Reading side chains at a nanobody interface with a PRC-barrel protein

This site on a PRC-barrel domain-containing protein from Sphingomonadaceae mixes oily and charged chemistry. Phenylalanine, leucine and methionine lie alongside lysine, arginine and glutamate, so a binder must cover nonpolar surface without stranding charges away from water.

Target sequence: MTDIVSEYRHDLIASDRVEGTVVYNRQGDKLGKISHFMVDKRSGQVRYALLSFGGFLGMGHVHYPLPWSMLAYDTDKGGYVIELAREVLEQAPHYLDEDRPAFDDAYGRNVYQYYGLIYPW

Starting nanobody (VHH): QLQLVETGGGLVKPGGSLRLSCVVSGFSIDISEMAWVRQAPGKELEWVSSILDVALLTYYEDSVKGRFTISTDNAKNTLYLQMSSLKPEDTAVYYCARVDAVEEEIDYWGQGTQVTVSS

Co-folded model of the target and the binder:
Amino acid sequence: MTDIVSEYRHDLIASDRVEGTVVYNRQGDKLGKISHFMVDKRSGQVRYALLSFGGFLGMGHVHYPLPWSMLAYDTDKGGYVIELAREVLEQAPHYLDEDRPAFDDAYGRNVYQYYGLIYPW
Amino acid sequence: QLQLVETGGGLVKPGGSLRLSCVVSGFSIDISEMAWVRQAPGKELEWVSSILDVALLTYYEDSVKGRFTISTDNAKNTLYLQMSSLKPEDTAVYYCARVDAVEEEIDYWGQGTQVTVSS
Repeated sequence: MTDIVSEYRHDLIASDRVEGTVVYNRQGDKLGKISHFMVDKRSGQVRYALLSFGGFLGMGHVHYPLPWSMLAYDTDKGGYVIELAREVLEQAPHYLDEDRPAFDDAYGRNVYQYYGLIYPW
Repeated sequence: QLQLVETGGGLVKPGGSLRLSCVVSGFSIDISEMAWVRQAPGKELEWVSSILDVALLTYYEDSVKGRFTISTDNAKNTLYLQMSSLKPEDTAVYYCARVDAVEEEIDYWGQGTQVTVSS
């Protein structure tokens, strides 16, 4: 129980500790979890994480790529917190399990541009 | 502190219509996966319909497809089930339910509302 906080105090985190971590909104509602994060092959930097939710009775998940810098870990909640209004999510780039995108530079630029962030790759 | 309260059940004749309501407090339904489930006398729980409103996704069990419509009113934090062309086999207690976003299983449900379809 107690060592989860110490892991998140370091500059590094194991990839399997990020994957499966709950994502909350600021009101404390569970939005979903991080299913994957997408790593730049050349630099090793994380470009974005996939926020995934849905999946009841195996009906598939919806995936929202989020720029990594939007995620803030909250030790009290034991998960990431992000400020996402309903209106932002409604129009955000997302995909269903069967419609997985190519994850090319054009896609990544679109994701960052939507959230008003600079795409530095 | 979470509360789900179903209303709108009653006795109707075959072919009739009802609209079930579920007023939710303690969390926001617009970003939550919500479901209607039902239990007929002596039977196990049966999933009826689900909605993930933020992604504009709705799902229906085959026997109710085309007859039932799930929807939300986000301003009132209320989930609906519009039921049309009701059949005696739709007789059940109907529950409003929330799906936990991590476990992907129902974690809260209400007390239920009785729907009886009978001549």

All structures and binding outcomes here are computed, not measured. Numbering runs sequentially along each chain, not by an antibody scheme. Residues belong to the binder unless marked as the target's, and the starting nanobody is the first lead.

Problem: In CDR1, Ile31 touches target Asp29 and Leu31. In CDR3, Asp100 forms a salt bridge with target Lys30, and Glu105 grazes target Phe56. What's the predicted binding outcome of I31V+D100P+E105D?

Solution: A large reduction. The pose shifts, Val31 keeps only target Asp29, and neither Pro100 nor Asp105 makes steady contact. The lost bridge and proline's rigidity may both contribute.

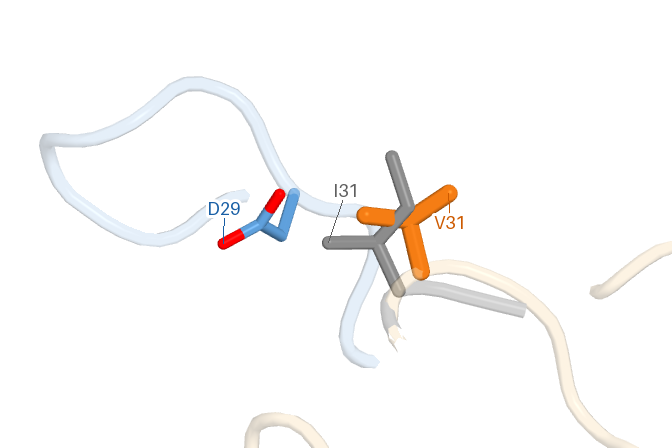
I31V near target Asp29, with the old binder overlaid on the new pose, the old side chain gray, the new orange and the target blue. Throughout, dashed lines are the polar contacts of just the one model drawn; the text counts only contacts that most of the models share.

Problem: Ala101 in CDR3 rests against target Lys30. Does A101Y tend to improve or spoil binding?

Solution: It is predicted to spoil it badly. Tyr101 reaches target Leu31, Gly32 and Phe53, but Asp53 loses its salt bridge to target Arg86. The bulky ring may displace other parts of the interface.

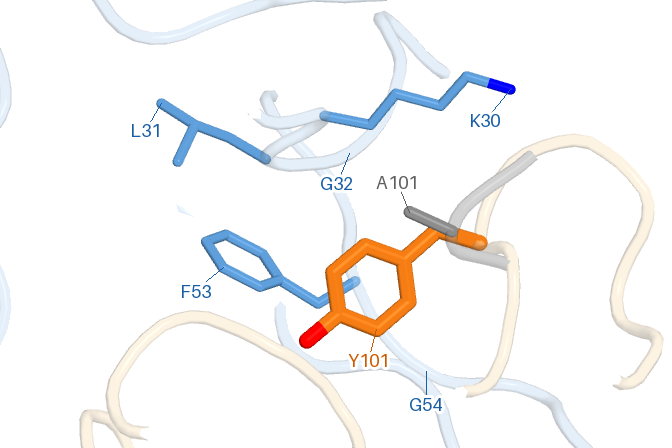
A101Y among target Lys30, Leu31, Gly32 and Phe53.

Problem: Leu52 in CDR2 contacts target Phe53. How would you characterise the impact of L52I on the bound state?

Solution: The modelled bound state is stabilised, and this variant becomes the current lead. Ile52 touches the same strand residue, so the contacts alone do not explain the gain.

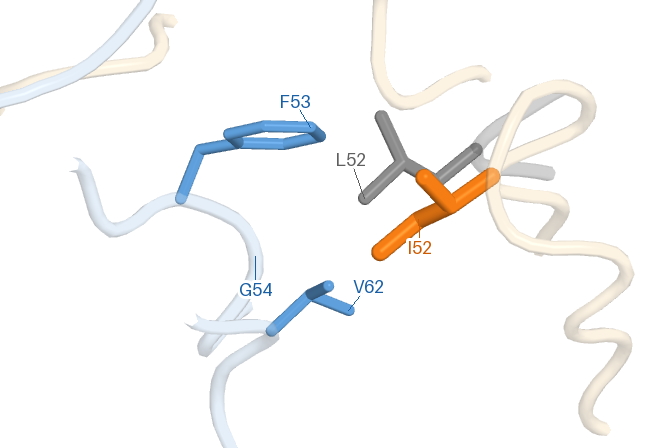
L52I beside target Phe53, Gly54 and Val62.

Problem: Ile31 now touches target Leu31 and Arg86, while Val54 in CDR2 meets target Phe53, Arg86, Leu89 and Glu90. What is the expected outcome of I31W+V54I relative to the current lead?

Solution: Likely improved, and both substitutions carry forward. Trp31 adds target Ala85 and Leu89, while Ile54 keeps valine's partners. Together they probably bury more nonpolar surface beside the target helix.

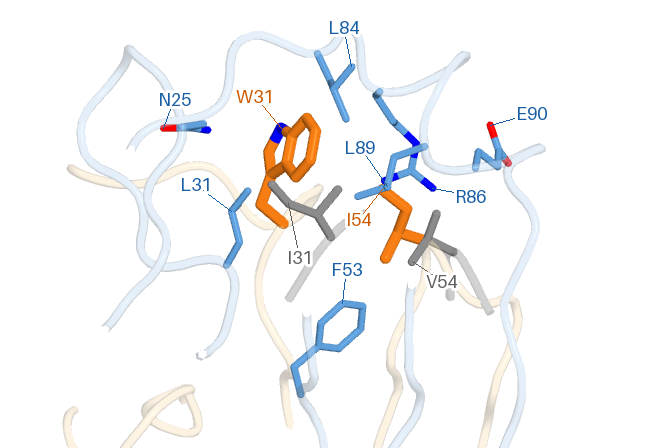
I31W+V54I with target Leu31, Phe53, Arg86 and Leu89.

Problem: Asp53 in CDR2 holds target Arg86 through a salt bridge and a backbone hydrogen bond. If we introduce D53S, should we expect improvement?

Solution: No, expect no meaningful change, so the lead stands. Ser53 only brushes target Arg86, but Asp30 picks up a salt bridge to it, which may compensate.

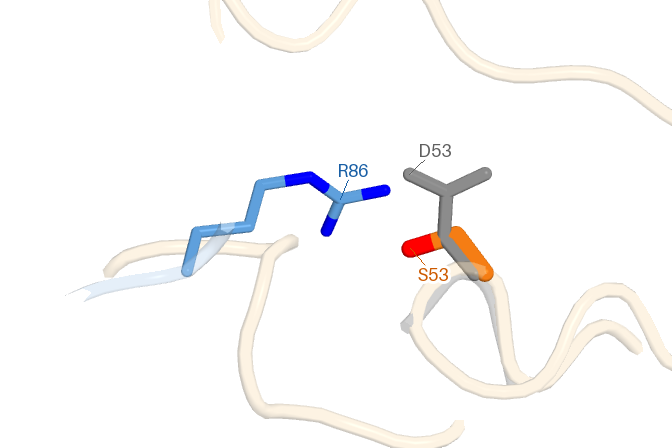
D53S beside target Arg86.

Problem: Ile54 lies against target Phe53, Arg86, Leu89 and Glu90. What's the predicted binding outcome of I54Q?

Solution: A reduction. Gln54 keeps all but target Glu90, yet its polar amide probably suits the oily neighbours less well.

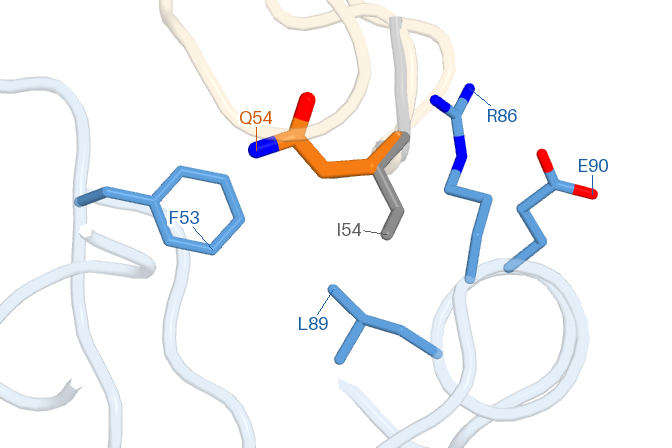
I54Q among target Phe53, Arg86, Leu89 and Glu90.

Problem: Asp30 in CDR1 makes a backbone hydrogen bond with target Arg86, and Trp31 spans target Leu31 and the helix. Glu104 in CDR3 pairs with target Lys33 and hydrogen-bonds to target His61. Does D30F+W31L+E104D tend to improve or spoil binding?

Solution: It is predicted to spoil it severely. Phe30 meets target Arg86 and Glu90, but the binder's Leu31 makes only glancing contacts. Asp104 keeps the hydrogen bond and loses the salt bridge. Shorter reach at 31 and 104 may be responsible.

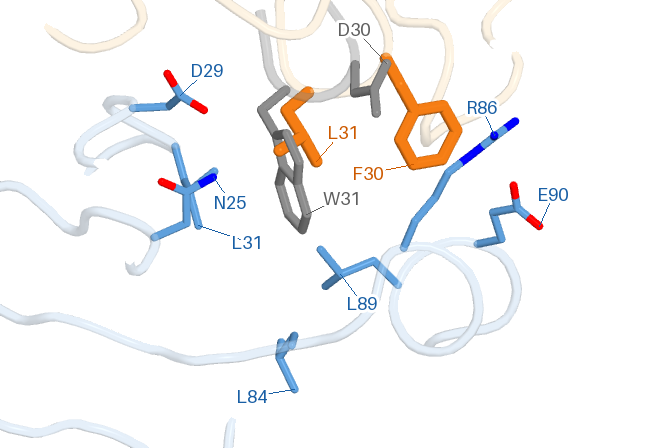
D30F+W31L near target Leu31, Arg86, Leu89 and Glu90.

Problem: Glu33 in CDR1 skims target Gly54 and Phe56, Val99 in CDR3 contacts target Phe56, and Ala101 touches target Lys30. How does E33Y+V99Y+A101I affect the bound state?

Solution: The modelled bound state is strongly destabilised. Both tyrosines meet target Phe56, and Ile101 adds target Gly32 and Lys33, but Trp31 loses target Ala85 and Leu89. Two new rings may crowd the target loop.

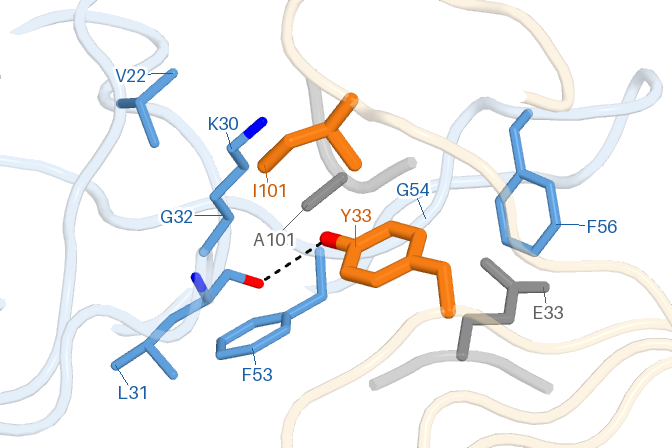
E33Y+A101I with target Lys30, Leu31, Gly32 and Phe56.

Problem: Ile54 spans target Phe53 and the helix, while Val102 in CDR3 touches target Val22. What is the expected outcome of I54Y+V102Y?

Solution: Likely comparable to the current lead, which stays. Tyr54 and Tyr102 hydrogen-bond to the target backbone at Leu31 and Gly20, respectively. Lost helix contacts may offset these gains.

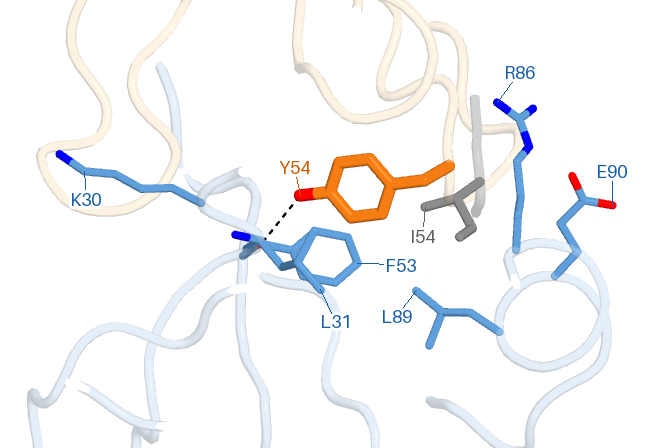
I54Y among target Leu31, Phe53 and Leu89.

Problem: Glu33 lightly touches target Gly54 and Phe56, Ser50 in CDR2 grazes target Phe56 and Met59, and Asp100 pairs with target Lys30. Should we expect E33Y+S50D+D100Y to improve the binder?

Solution: No, expect a steep decline. The binder cannot be placed reliably, so its new contacts are unknown. Removing a salt bridge while adding charge near an oily loop is one possible cause.

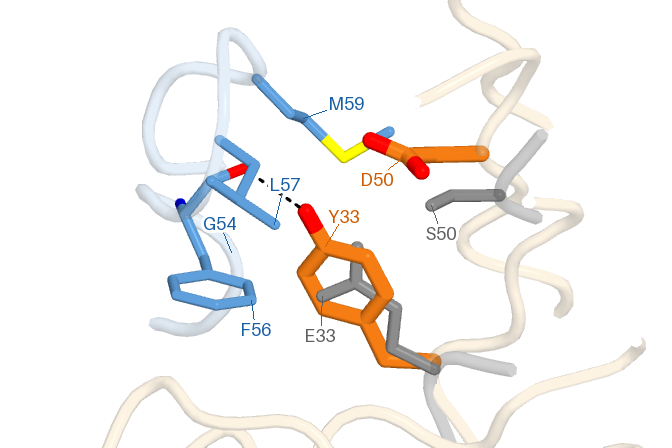
E33Y+S50D with target Gly54, Phe56, Leu57 and Met59.

Problem: Ser28 in CDR1 brushes target Asp29, and Tyr59 in CDR2 leans on target Met59. What's the predicted binding outcome of S28E+Y59N?

Solution: A reduction. Glu28 finds no steady partner. Asn59 keeps target Met59 and hydrogen-bonds to the backbone of target Gly58, but framework Trp47 loses the methionine. Reduced aromatic cover may outweigh the new bond.

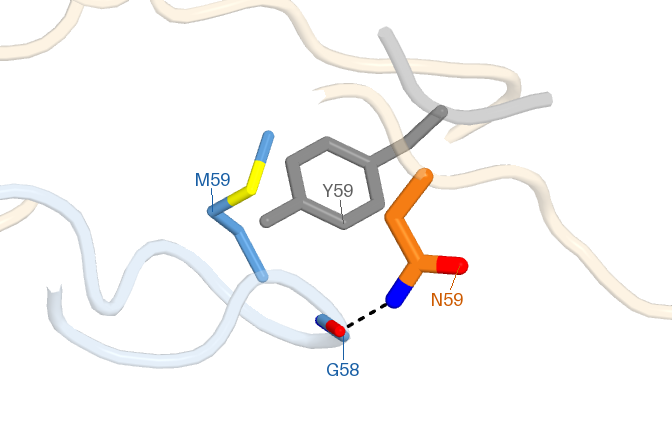
Y59N beside target Gly58 and Met59.

Problem: Glu33 grazes target Gly54 and Phe56, Leu57 in CDR2 touches target Leu96, and Tyr59 meets target Met59. Does E33Y+L57V+Y59E tend to improve or spoil binding?

Solution: It is predicted to spoil it greatly. All three new residues contact target Met59, while Trp47 loses it. Charge beside methionine may be costly. Every variant with E33Y fares far worse, though none isolates it.

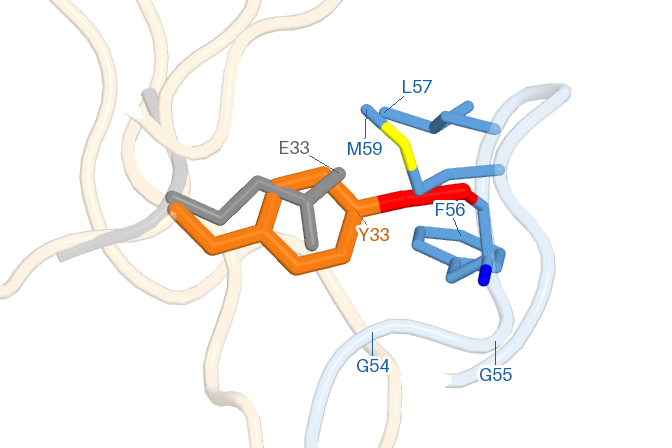
E33Y beside target Gly54, Phe56 and Met59.

Problem: Asp30 and Asp53 both engage target Arg86, and Ala101 touches target Lys30. How would you characterise the impact of D30N+D53S+A101I?

Solution: The modelled bound state is stabilised, and all three substitutions join the lead. Asn30 hydrogen-bonds to target Glu90, Ser53 has no steady contact, and Ile101 adds target Leu31, Gly32 and Phe53. Trp31 trades target Ala85 and Arg86 for target Phe53, Tyr64 and a hydrogen bond to the backbone of target Leu31. Better nonpolar burial may repay the lost salt bridge, but no single substitution can take the credit.

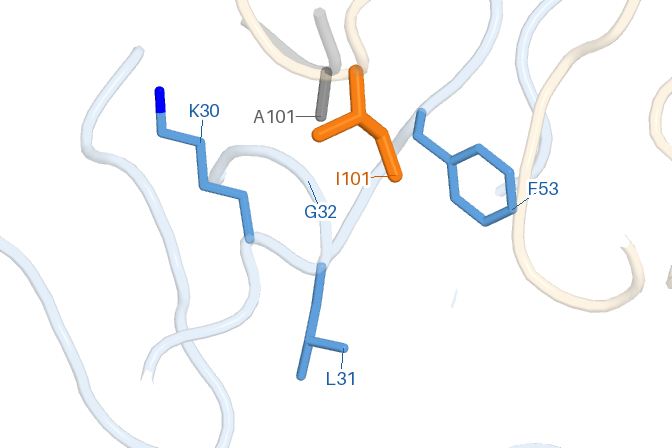
A101I among target Lys30, Leu31, Gly32 and Phe53.

Problem: Val99 sits against target Phe56. What is the expected outcome of V99H relative to the current lead?

Solution: Likely much impaired. His99 still touches that ring, but Glu33 and Tyr59 lose hydrogen bonds to the target loop's backbone. A larger, more polar side chain probably disturbs the fit.

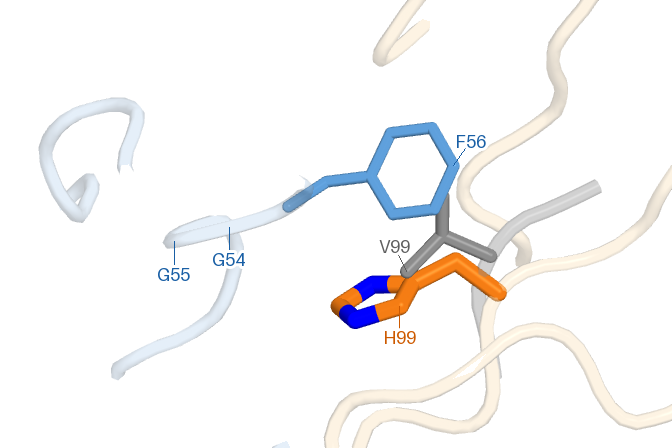
V99H beside target Gly54, Gly55 and Phe56.

Problem: In CDR1, Ser32 just reaches target Phe53, and Ala35 skims target Phe56. If we introduce S32N+A35I, should we expect improvement?

Solution: No, expect a large decline. Asn32 makes no steady contact, and Ile35 meets target Phe56 as Glu33 stops resting against it. The extra bulk may unseat neighbouring residues.

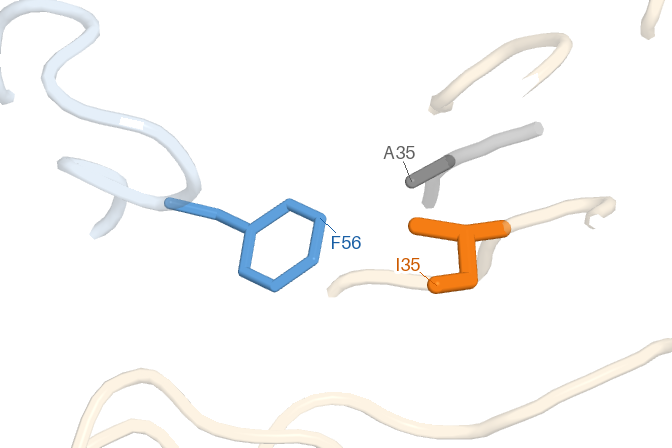
A35I beside target Phe56.

Problem: Trp31 nestles among target Leu31, Phe53, Tyr64, Leu89 and Glu90, while Ile101 covers target Lys30, Leu31, Gly32 and Phe53. What's the predicted binding outcome of W31I+I101V?

Solution: A large reduction. Ile31 reaches only target Asp29 and Leu31, and Val101 only target Lys30 and Gly32. Both lose target Phe53, probably leaving that patch underfilled.

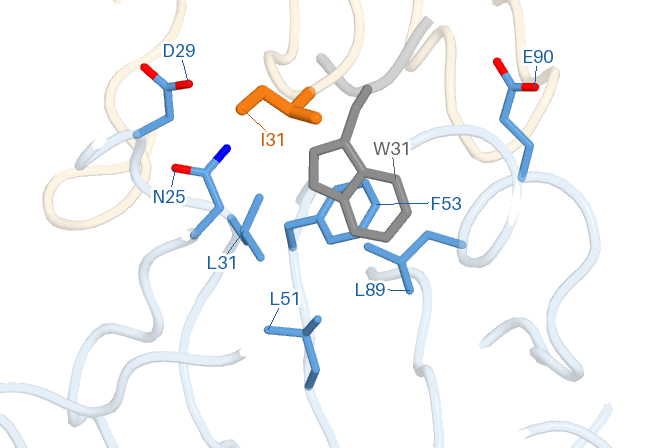
W31I with target Asp29, Leu31, Phe53 and Leu89.

The best design overall carries D30N+I31W+L52I+D53S+V54I+A101I. It is predicted to bind far better than the start, with a confidently modelled interface.

Final sequence: QLQLVETGGGLVKPGGSLRLSCVVSGFSINWSEMAWVRQAPGKELEWVSSIISIALLTYYEDSVKGRFTISTDNAKNTLYLQMSSLKPEDTAVYYCARVDIVEEEIDYWGQGTQVTVSS

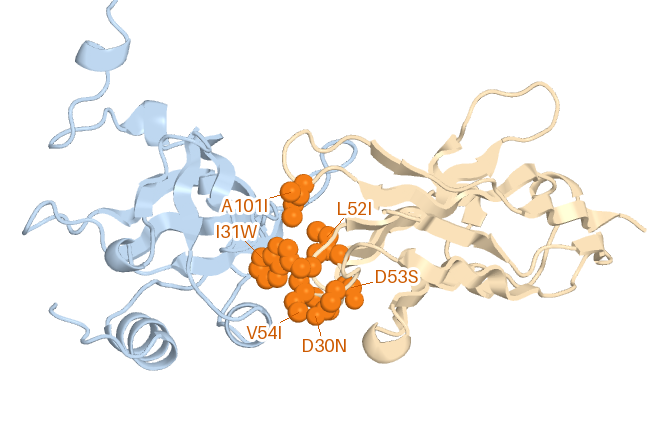
The final complex, with the target pale blue, the binder pale orange and the substituted side chains as orange spheres.

The predictions favor nonpolar cover around target Phe53, supplied by a large aromatic Trp31 and isoleucines at 52, 54 and 101. Only Ile52 shows its benefit as a lone substitution. Along the target loop bearing Phe56 and Met59, they favor compact Val99 alongside Ile106, with aromatic Trp47 and Tyr59.

The favored polar contacts are hydrogen bonds from Asn30 to target Glu90, from Glu104 to target His61, and from Glu33 and Tyr59 to the target loop's backbone. A salt bridge to target Arg86 appears dispensable.

The predictions disfavor glutamine at 54, histidine at 99 and tyrosine at 101. Less certainly, because these changes come in combinations, they argue against shrinking Trp31, replacing Asp100 or Tyr59, and adding bulk at 33 or 35.